The target was a Roadblock/LAMTOR2 domain-containing protein from Rhodobacterales.

Target sequence: MVVDELNTLRDSVSGCQMVAFADLSAHMILVTDSKTSHPREVLDDLCDEAATLLGRRGVPALGETPSNTAVWATQASLRVFLRAPGEPNDVLCCVCAPNVNVGRLVAKASACLDRISNG

Starting antibody Fv, numbered sequentially along each chain: VH: EVQLVESGGGLVQPGGSLRLSCAASGYTFTNYAIHWVRQAPGKGLEWVARVDPEDGSTSYNQKFKGRFTLSVDNSKNTAYLQMNSLRAEDTAVYYCAREPLAWWGQGTLVTVSS VL: DIQMTQSPSSLSASVGDRVTITCRSSQSLEKSRGIYMLHWYQQKPGKAPKLLIYTASNLESGVPSRFSGSGSGTDFTLTISSLQPEDFATYFCSQALSDPITFGQGTKVEIK

A model of the two together, with the target as the first chain:
């Protein structure tokens, strides 16, 4: 189950608070980890952030190319967005405490996304 | 907070035309498609069409055979449903809703009667 | 077009009853492995529909835990484990896999 993969990823990275799977073409978070419920507005904002940082597939920005990975770090949080290989609208979203190791998070998130995509 | 407000409903004779408006606020208008869904009195929900304000692309329920046209005005954060050649069976409450169809307006009533 | 068939069309129930509503689609609603583009809505008279369950089994925030969704492929179920007075309403399933978006005909839940 996709939710089980998301729960496993969240639990495997200390400080990871939320893991979600999005469809950018539907502008929707499709599944979240099972730890907490989030208001629709929060889920929609997360999806919008993913689309903004990775680039929307259907709307070319002048001089931009779509990215497969985006990392956004602030004093309050570390956020990572990974686009699925071969499925340009499928995105894995991770929201974490600011001190989480980015390289380790990206590696584990990439592995999670591979299991969801190949499963 | 996301808000959608429909307007433009009213009484119109068969064969007439009417334009409905959906004024959106509380979010970035170009990031989400606007859908129109209608409900005849005492009946179920019927999807009419959607428009993506980002590129103006549309998708229509073929049941309406080109009588209805969607458009957007991004400067006003407003989507429009132009309805032509109206028939009595088009009498319904017309809702606009934002993708992913979790945010709905309160609806506007269109009555087609001689 | 994907046709959606709900059963029953209406039911009468008492507060505290377990209520089950089924929805069948004319083709699979699978978007990705284990993810189905099937949503459940509640509608009260004079009001717009309210999203209850998204992607078959995910509870919308603020929706009581007595509501649950299950199913896969073409067969889906909405369950209310213990009906409350505020749950008397009409319930719709919807598919969002492909345009045109289509709805079940609705199930009216009435007080007995």
């Amino acid at each position: 189950m996709v939710v089980d993969e998301l729960n496993t990823l969240r639990d495997s990275v200390s400080g990871c608070q939320m893991v979600a799977f999005a469809d950018l073409s539907a502008h929707m978070i499709l599944v979240t980890d099972s730890k907490t419920s989030h208001p629709r507005e929060v889920l929609d904002d997360l999806c919008d952030e993913a689309a903004t940082l990775l680039g929307r597939r259907g709307v070319p920005a002048l001089g931009e190319t779509p990215s497969n990975t985006a990392v956004w770090a602030t004093q309050a949080s570390l956020r990572v967005f990974l686009r699925a290989p071969g499925e340009p609208n499928d995105v894995l979203c991770c929201v974490c405490a600011p001190n989480v190791n980015v390289g380790r998070l990206v590696a584990k998130a990439s592995a999670c996304l591979d299991r969801i995509s190949n499963g | 907070e996301v808000q959608l407000v429909e307007s433009g409903g009213g009484l119109v004779q068969p064969g007439g035309s009417l334009r409905l408006s959906c004024a959106a606020s509380g979010y970035t208008f170009t990031n989400y498609a606007i859908h129109w869904v209608r409900q005849a009195p005492g009946k179920g929900l019927e999807w009419v069409a959607r428009v993506d304000p980002e590129d103006g692309s549309t998708s229509y329920n073929q049941k309406f055979k080109g009588r209805f046209t969607l458009s957007v005005d991004n400067s006003k954060n407003t989507a429009y449903l132009q309805m032509n050649s109206l028939r009595a069976e088009d009498t319904a409450v017309y809702y606009c809703a934002r993708e992913p169809l979790a945010w709905w307006g309160q609806g506007t009533l269109v009555t087609v009667s001689s | 077009d994907i046709q959606m068939t709900q059963s029953p069309s209406s039911l009468s129930a008492s507060v505290g009853d377990r209520v089950t509503i089924t929805c069948r689609s004319s083709q699979s609603l699978e978007k990705s492995r284990g993810i189905y583009m099937l949503h459940w809505y509640q509608q009260k008279p004079g009001k717009a529909p309210k999203l209850l369950i998204y992607t078959a089994s995910n509870l919308e925030s603020g929706v009581p835990s007595r509501f649950s969704g299950s199913g896969s492929g073409t067969d889906f179920t909405l369950t209310i484990s213990s009906l409350q007075p505020e749950d008397f309403a009409t319930y719709f399933c919807s598919q969002a896999l492909s345009d045109p978006i289509t709805f079940g005909q609705g199930t009216k839940v009435e007080i007995k």

All structures and binding effects described here were computed, and none was measured.

The first variant combined VH P100S and VL I35H. VH P100 had rested against target M28, and VL I35 against target V2, F21, L30 and V31. The pair was predicted to weaken binding greatly, and the starting design remained the parent sequence. The model could not place the variant reliably, so its contacts were unknown. Both mutations put polar groups against hydrophobic surface, a plausible cost at either site.

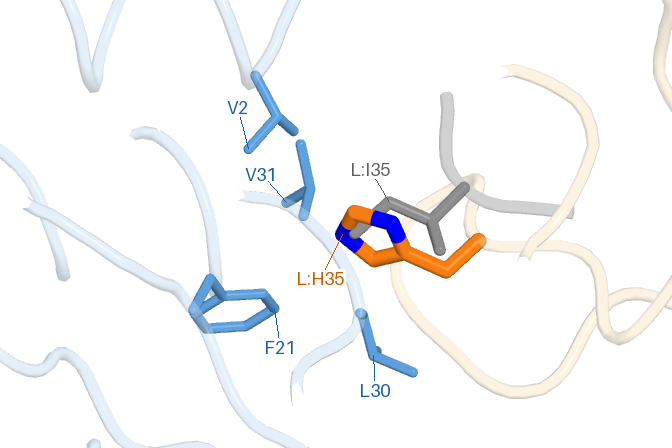
Close-up of VL I35H with target V2, F21, L30 and V31, showing the old side chain in gray, the new one in orange and target residues in blue. These views use one predicted model apiece and draw its polar contacts as dashes; a bond that most other predictions lack is treated as absent in the text.

VL K31R and VL S32T came next. The lysine had formed salt bridges with target D23 and D90, while the serine only grazed D90. This variant outperformed in silico and became the parent sequence. Arginine kept the salt bridges and also reached target L30, threonine met target I116, and VH Y32 settled against target D48. Arginine's broad, flat guanidinium group may suit acids bordered by hydrophobic surface, though either mutation could have supplied the gain.

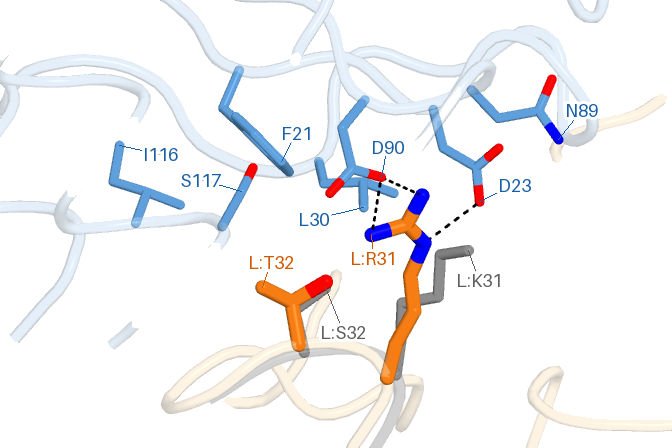
VL K31R and S32T with target F21, D23, L30, D90 and I116.

VH N31L was paired with VH P100F. The asparagine had hydrogen-bonded through its backbone to target H27, and the proline lay against target M28. Together the mutations were predicted to strengthen binding, and both entered the parent sequence. Leucine preserved the backbone bond while lying against target H27 and D48, and phenylalanine spanned target M28 and R40. VH T30 and VH D52 engaged target R56, while VH Y32 took over hydrogen bonding to target H27 from VH E99. The larger nonpolar side chains probably buried more surface, but their contributions could not be separated.

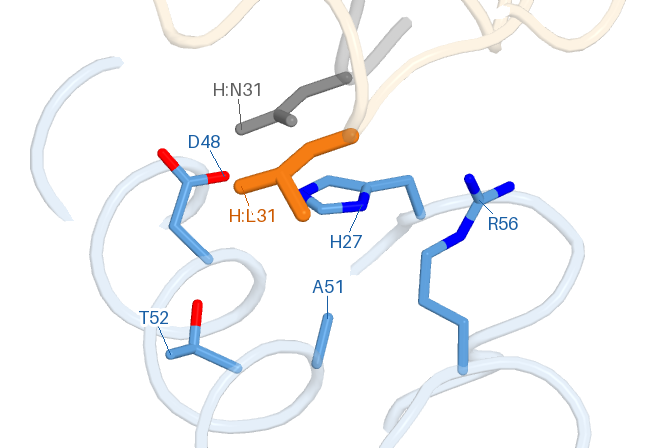
VH N31L with target H27, D48 and R56.

Another variant carried VL R33L and VL T55P. The arginine had been in marginal contact with target V2 and R115, whereas the threonine touched target L30 and hydrogen-bonded to its backbone. By the model, this variant was much less likely to bind, and it was dropped. Leucine met target G119. Proline stayed against target L30 without the hydrogen bond, and VH F100 lost target R40. Proline has no hydrogen to donate and restricts the loop, which offered one explanation, although removing the arginine may also have mattered.

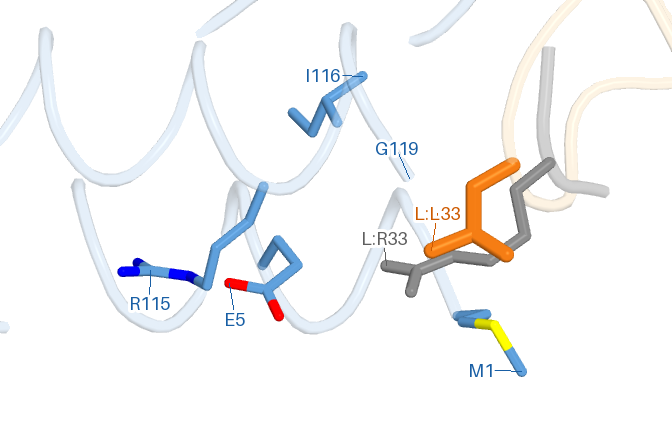
VL R33L with target M1, E5, R115, I116 and G119.

VH D52Q and VL R31F each replaced a charged residue. The aspartate had paired with target R56 and R57, and the arginine with target D23 and D90. The variant underperformed badly in silico and was set aside. Glutamine only brushed target R57, while phenylalanine lay against target D23 and L30 with no charge to offer. VL H39 also lost target M28. Giving up complementary charges on both chains was the likely cause.

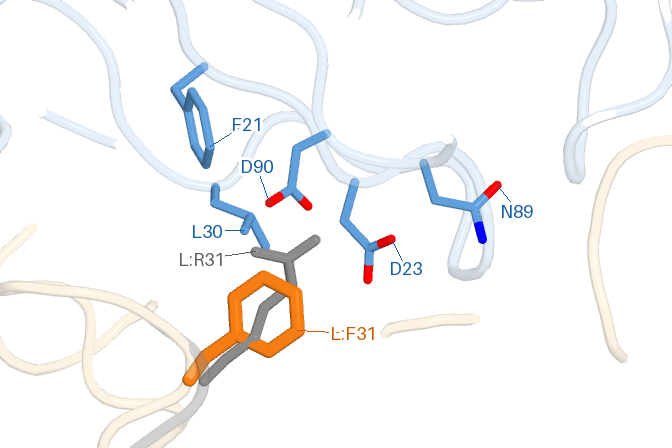
VL R31F with target F21, D23, L30 and D90.

VH D52F was then tried with VL I35A, changing the aspartate that paired with target R56 and R57 and the isoleucine that covered target V2, F21 and L30. Predicted binding weakened, so the parent sequence stood. Phenylalanine lay against those arginines, and VH E99 picked up a salt bridge to target R56, perhaps in partial compensation. Alanine scarcely reached target L30 and V31, and VH L31 and Y32 lost bonds to target H27. Alanine was probably too small for the hydrophobic patch, though it was not tested alone.

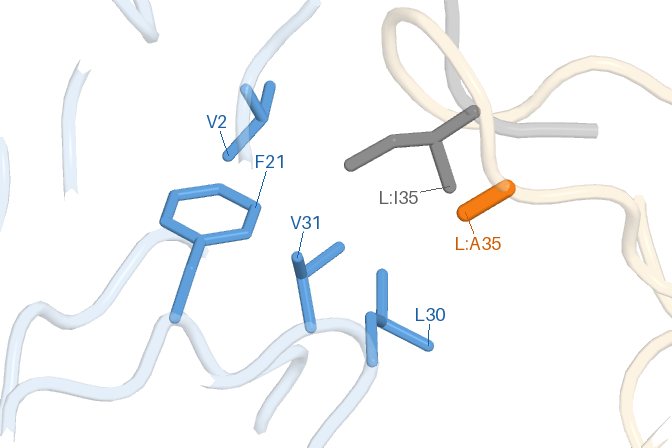
VL I35A with target V2, F21, L30 and V31.

VL R33V accompanied the framework mutation VL Y54S. The arginine had skimmed target V2 and R115, and the tyrosine had leaned on target M28. This combination was far less likely to bind, by the model, and was not kept. Valine hardly touched target V2. Serine hydrogen-bonded to target R40 but left M28, while VL T55 shifted from target L30 toward M28 and VH W103 lost target R40. Removing the ring may have deprived neighboring residues of support.

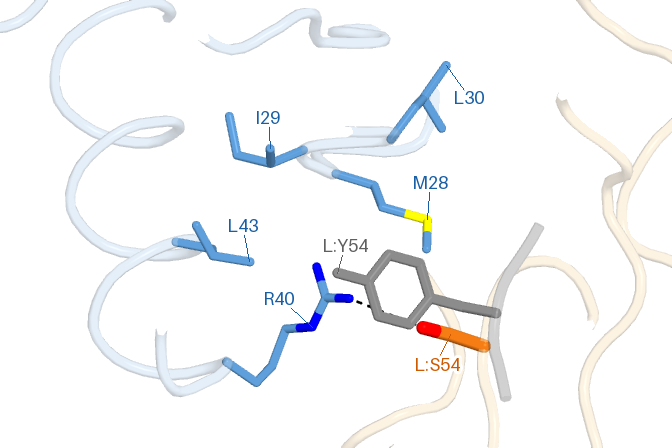
VL Y54S with target M28, L30 and R40.

VH R98Q and VH F100M both altered CDR-H3, where the arginine had formed a salt bridge with target D44 and the phenylalanine spanned target M28 and R40. The model predicted much weaker binding, and neither was retained. Methionine kept the phenylalanine's partners, but glutamine made only slight contact with target D44. Hydrogen bonds to target H27 and R56 disappeared elsewhere. The lost charge pair was the more obvious suspect, although the flexible methionine may have contributed.

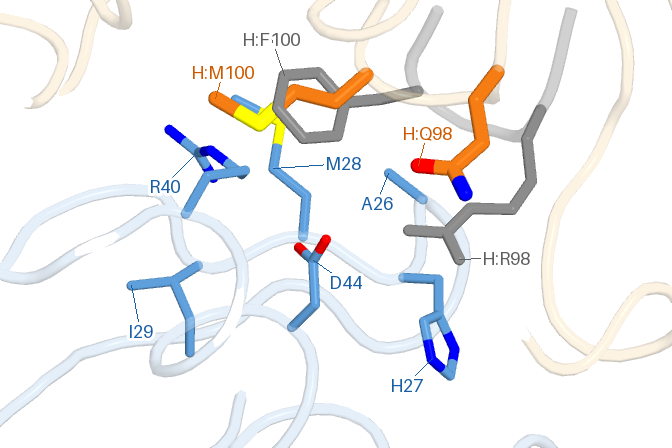
VH R98Q and F100M with target M28, R40 and D44.

VL R33V returned alongside VL Y54W, again replacing the arginine near target V2 and R115 and the tyrosine on target M28. The variant underperformed in silico, leaving the parent sequence unchanged. Valine met target G119, and tryptophan reached target I29, L30, V31 and L43 instead of M28. Since the serine variant shared VL R33V and fared worse, a large aromatic appeared more acceptable than a small polar residue at VL 54. The remaining deficit could have come from either mutation.

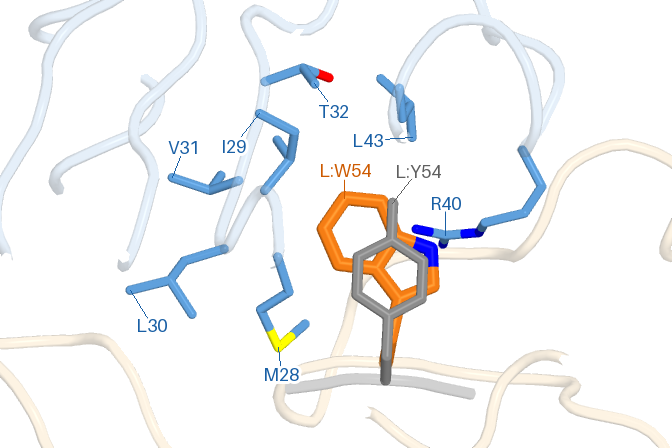
VL Y54W with target M28, I29, L30, V31 and L43.

VH E99G was combined with the reversion VH F100P. The glutamate had touched target A26, and the phenylalanine target M28 and R40. Predicted binding was about the same, and the parent sequence was retained. Glycine made no lasting contact and proline held only target M28, but VH A102 regained target R40 and VH Y32 bonded to the backbone of target D44. The glutamate seemed dispensable, although opposing effects of the mutations might have cancelled.

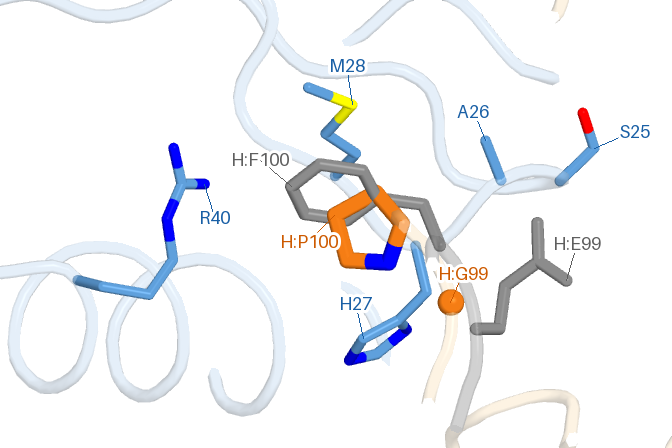
VH E99G and F100P with target A26, M28 and R40.

VH T28I was tested with VH E99G. The threonine had no persistent target contact, and the glutamate lay against target A26. By the model, this variant was more likely to bind, and it became the parent sequence. Isoleucine only grazed target D48, as glycine did target A26. VL R33 gained a hydrogen bond to the backbone of target R115, but VH Y32, D52 and W103 lost polar contacts with target H27, R57 and D44, respectively. The contacts did not explain the improvement.

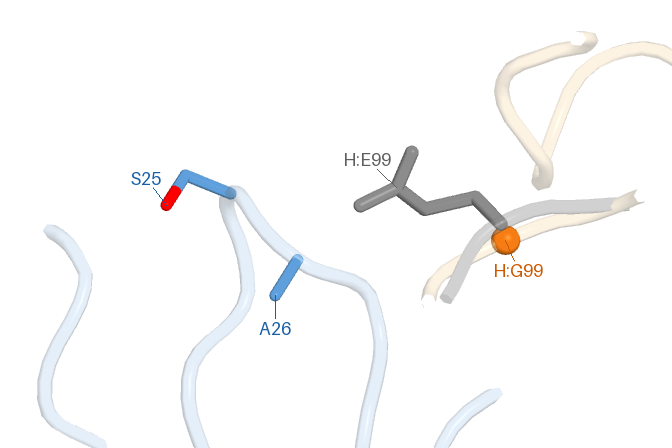
VH E99G with target S25 and A26.

VH F100I and VL I35Y replaced the ring on target M28 and R40 and the branched side chain on target V2, F21 and L30. A large loss of binding was predicted, and both were discarded. Isoleucine reached only target M28. Tyrosine touched target V2 and V31 but not F21 or L30, and VL R31 and R33 lost contact with target L30 and the R115 backbone, respectively. The bulky tyrosine may have displaced CDR-L1, with the lost VH ring possibly adding to the cost.

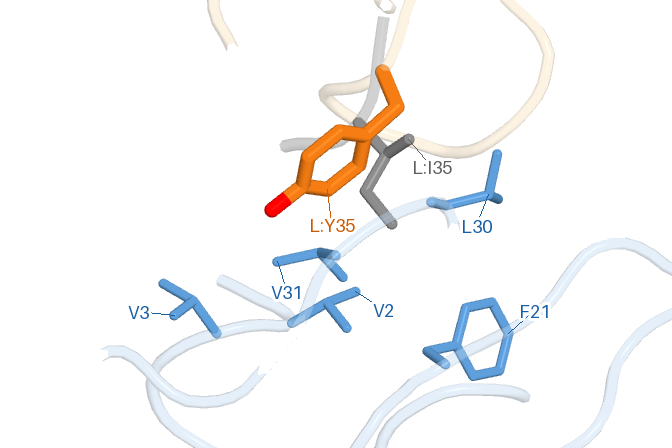
VL I35Y with target V2, F21, L30 and V31.

VL G34R and VL S61V changed a glycine lightly touching target M1 and a serine resting on target P39. This variant underperformed in silico and was not carried forward. Arginine lay against target M1, valine covered target S37, H38 and P39, and VL R33 reached target I116. These added contacts did not account for the decline, though the loop may have needed glycine's backbone freedom.

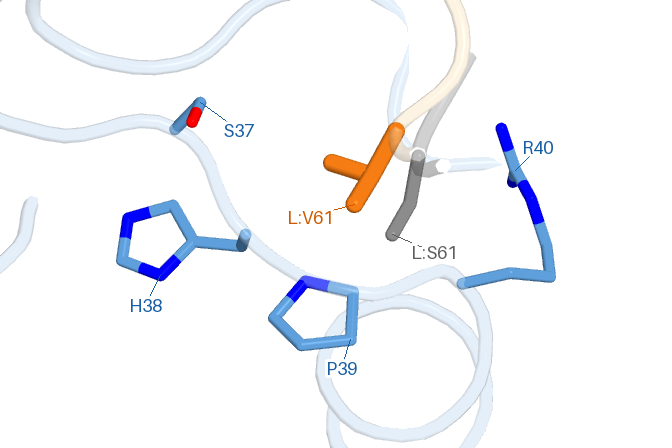
VL S61V with target S37, H38 and P39.

VH L31S was paired with the reversion VL R31K. The leucine had lain against target H27 and D48, and the arginine had touched target L30 while bridging target D23 and D90. The variant was predicted to bind far more weakly and was rejected. Serine kept only the backbone bond to target H27, and lysine lost the salt bridge to target D90. VH D52 also let go of target R56, and VL T32 of target F21. Reduced burial and poorer charge pairing probably both contributed.

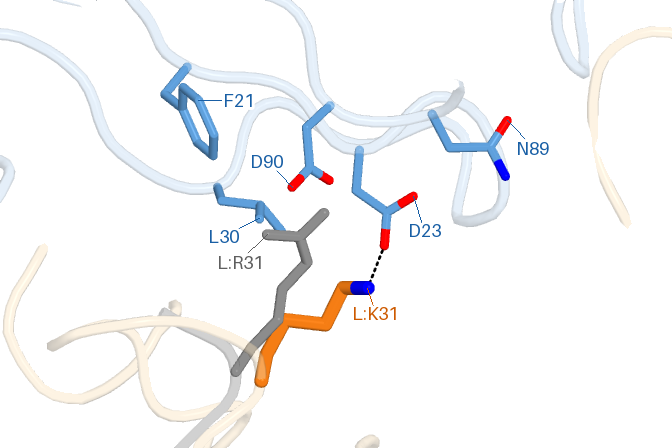
VL R31K with target F21, D23, L30 and D90.

VL R31K was also tried with VL D99L. The arginine had engaged target D23, L30 and D90, while the aspartate had no stable target contact. The model rated this variant less likely to bind, so the parent sequence stayed. Lysine kept the arginine's partners and leucine remained unengaged, but VL T32 again lost target F21. That recurring loss suggested that arginine helped position the loop, although an indirect effect of VL D99L could not be excluded. The milder decline also pointed to a cost from VH L31S in the preceding variant.

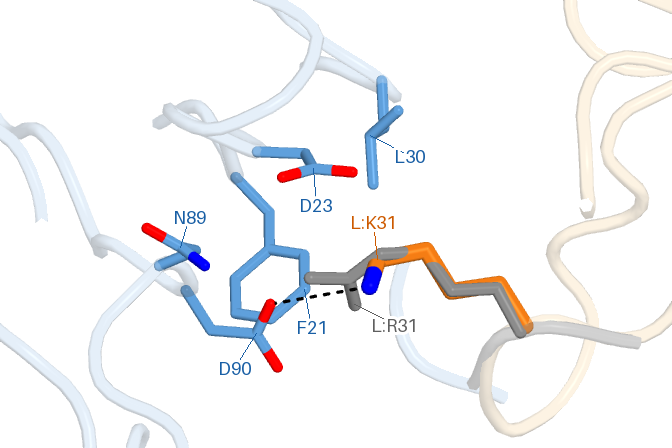
VL R31K with target D23, D90 and F21.

VL R31Y and VL R33W put aromatics in place of arginines. VL R31 had paired with target D23 and D90, while VL R33 by then formed a salt bridge with target E5 and backbone contacts with target V2 and R115. The pair was predicted to weaken binding and was not adopted. Tyrosine touched target D23 and L30 and hydrogen-bonded to D90, and tryptophan spread over target M1, V2, I116 and G119. VH L31, VL T32 and VL H39 each lost a contact. The added aromatic surface apparently did not make up for the missing charges.

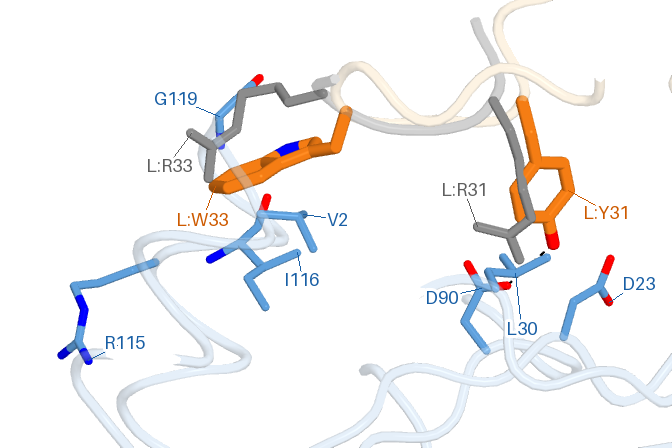
VL R31Y and R33W with target V2, D23, L30, D90, I116 and G119.

The best design carried VH T28I, N31L, E99G and P100F with VL K31R and S32T. It far outperformed the starting design in silico, and its interface was modelled with confidence.

Final sequence: VH: EVQLVESGGGLVQPGGSLRLSCAASGYIFTLYAIHWVRQAPGKGLEWVARVDPEDGSTSYNQKFKGRFTLSVDNSKNTAYLQMNSLRAEDTAVYYCARGFLAWWGQGTLVTVSS VL: DIQMTQSPSSLSASVGDRVTITCRSSQSLERTRGIYMLHWYQQKPGKAPKLLIYTASNLESGVPSRFSGSGSGTDFTLTISSLQPEDFATYFCSQALSDPITFGQGTKVEIK

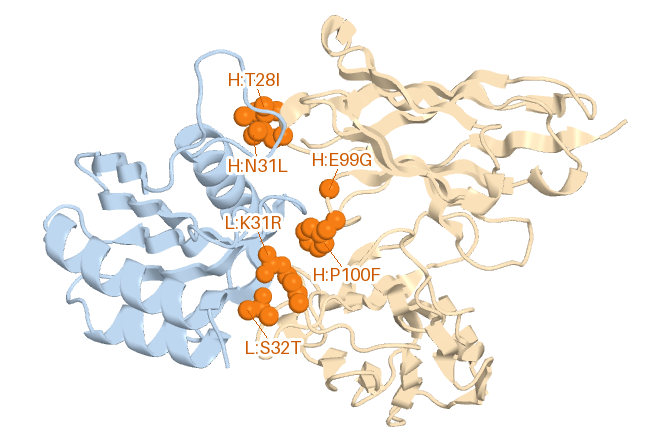
The whole final complex, with the target in pale blue, the binder in pale orange and side chains that differ from the start as orange spheres.

The predictions favored a hydrophobic center flanked by matched charges, though mutations were always tested in pairs, so single-position preferences remained inferences. The target's strand residues F21, M28 and L30, together with V2, were best served by isoleucine at VL 35, tyrosine at VL 54 and a hydrogen-bonding threonine at VL 55. Leucine at VH 31 suited target H27 and D48. Phenylalanine at VH 100 covered target M28 and R40, although proline was tolerated beside VH G99.

Around that center, the model favored arginine at VL 31 for target D23 and D90, at VL 33 for target E5 and at VH 98 for target D44. Acidic VH D52 and E54 met target R56, and VL E60 met target R40, although only VH D52 among these was varied. The predictions argued against neutralizing the tested charge pairs, putting histidine, alanine or tyrosine at VL 35, shrinking VL 54 or VH 31 to serine, placing proline at VL 55, and adding bulk at the rim merely to gain contacts.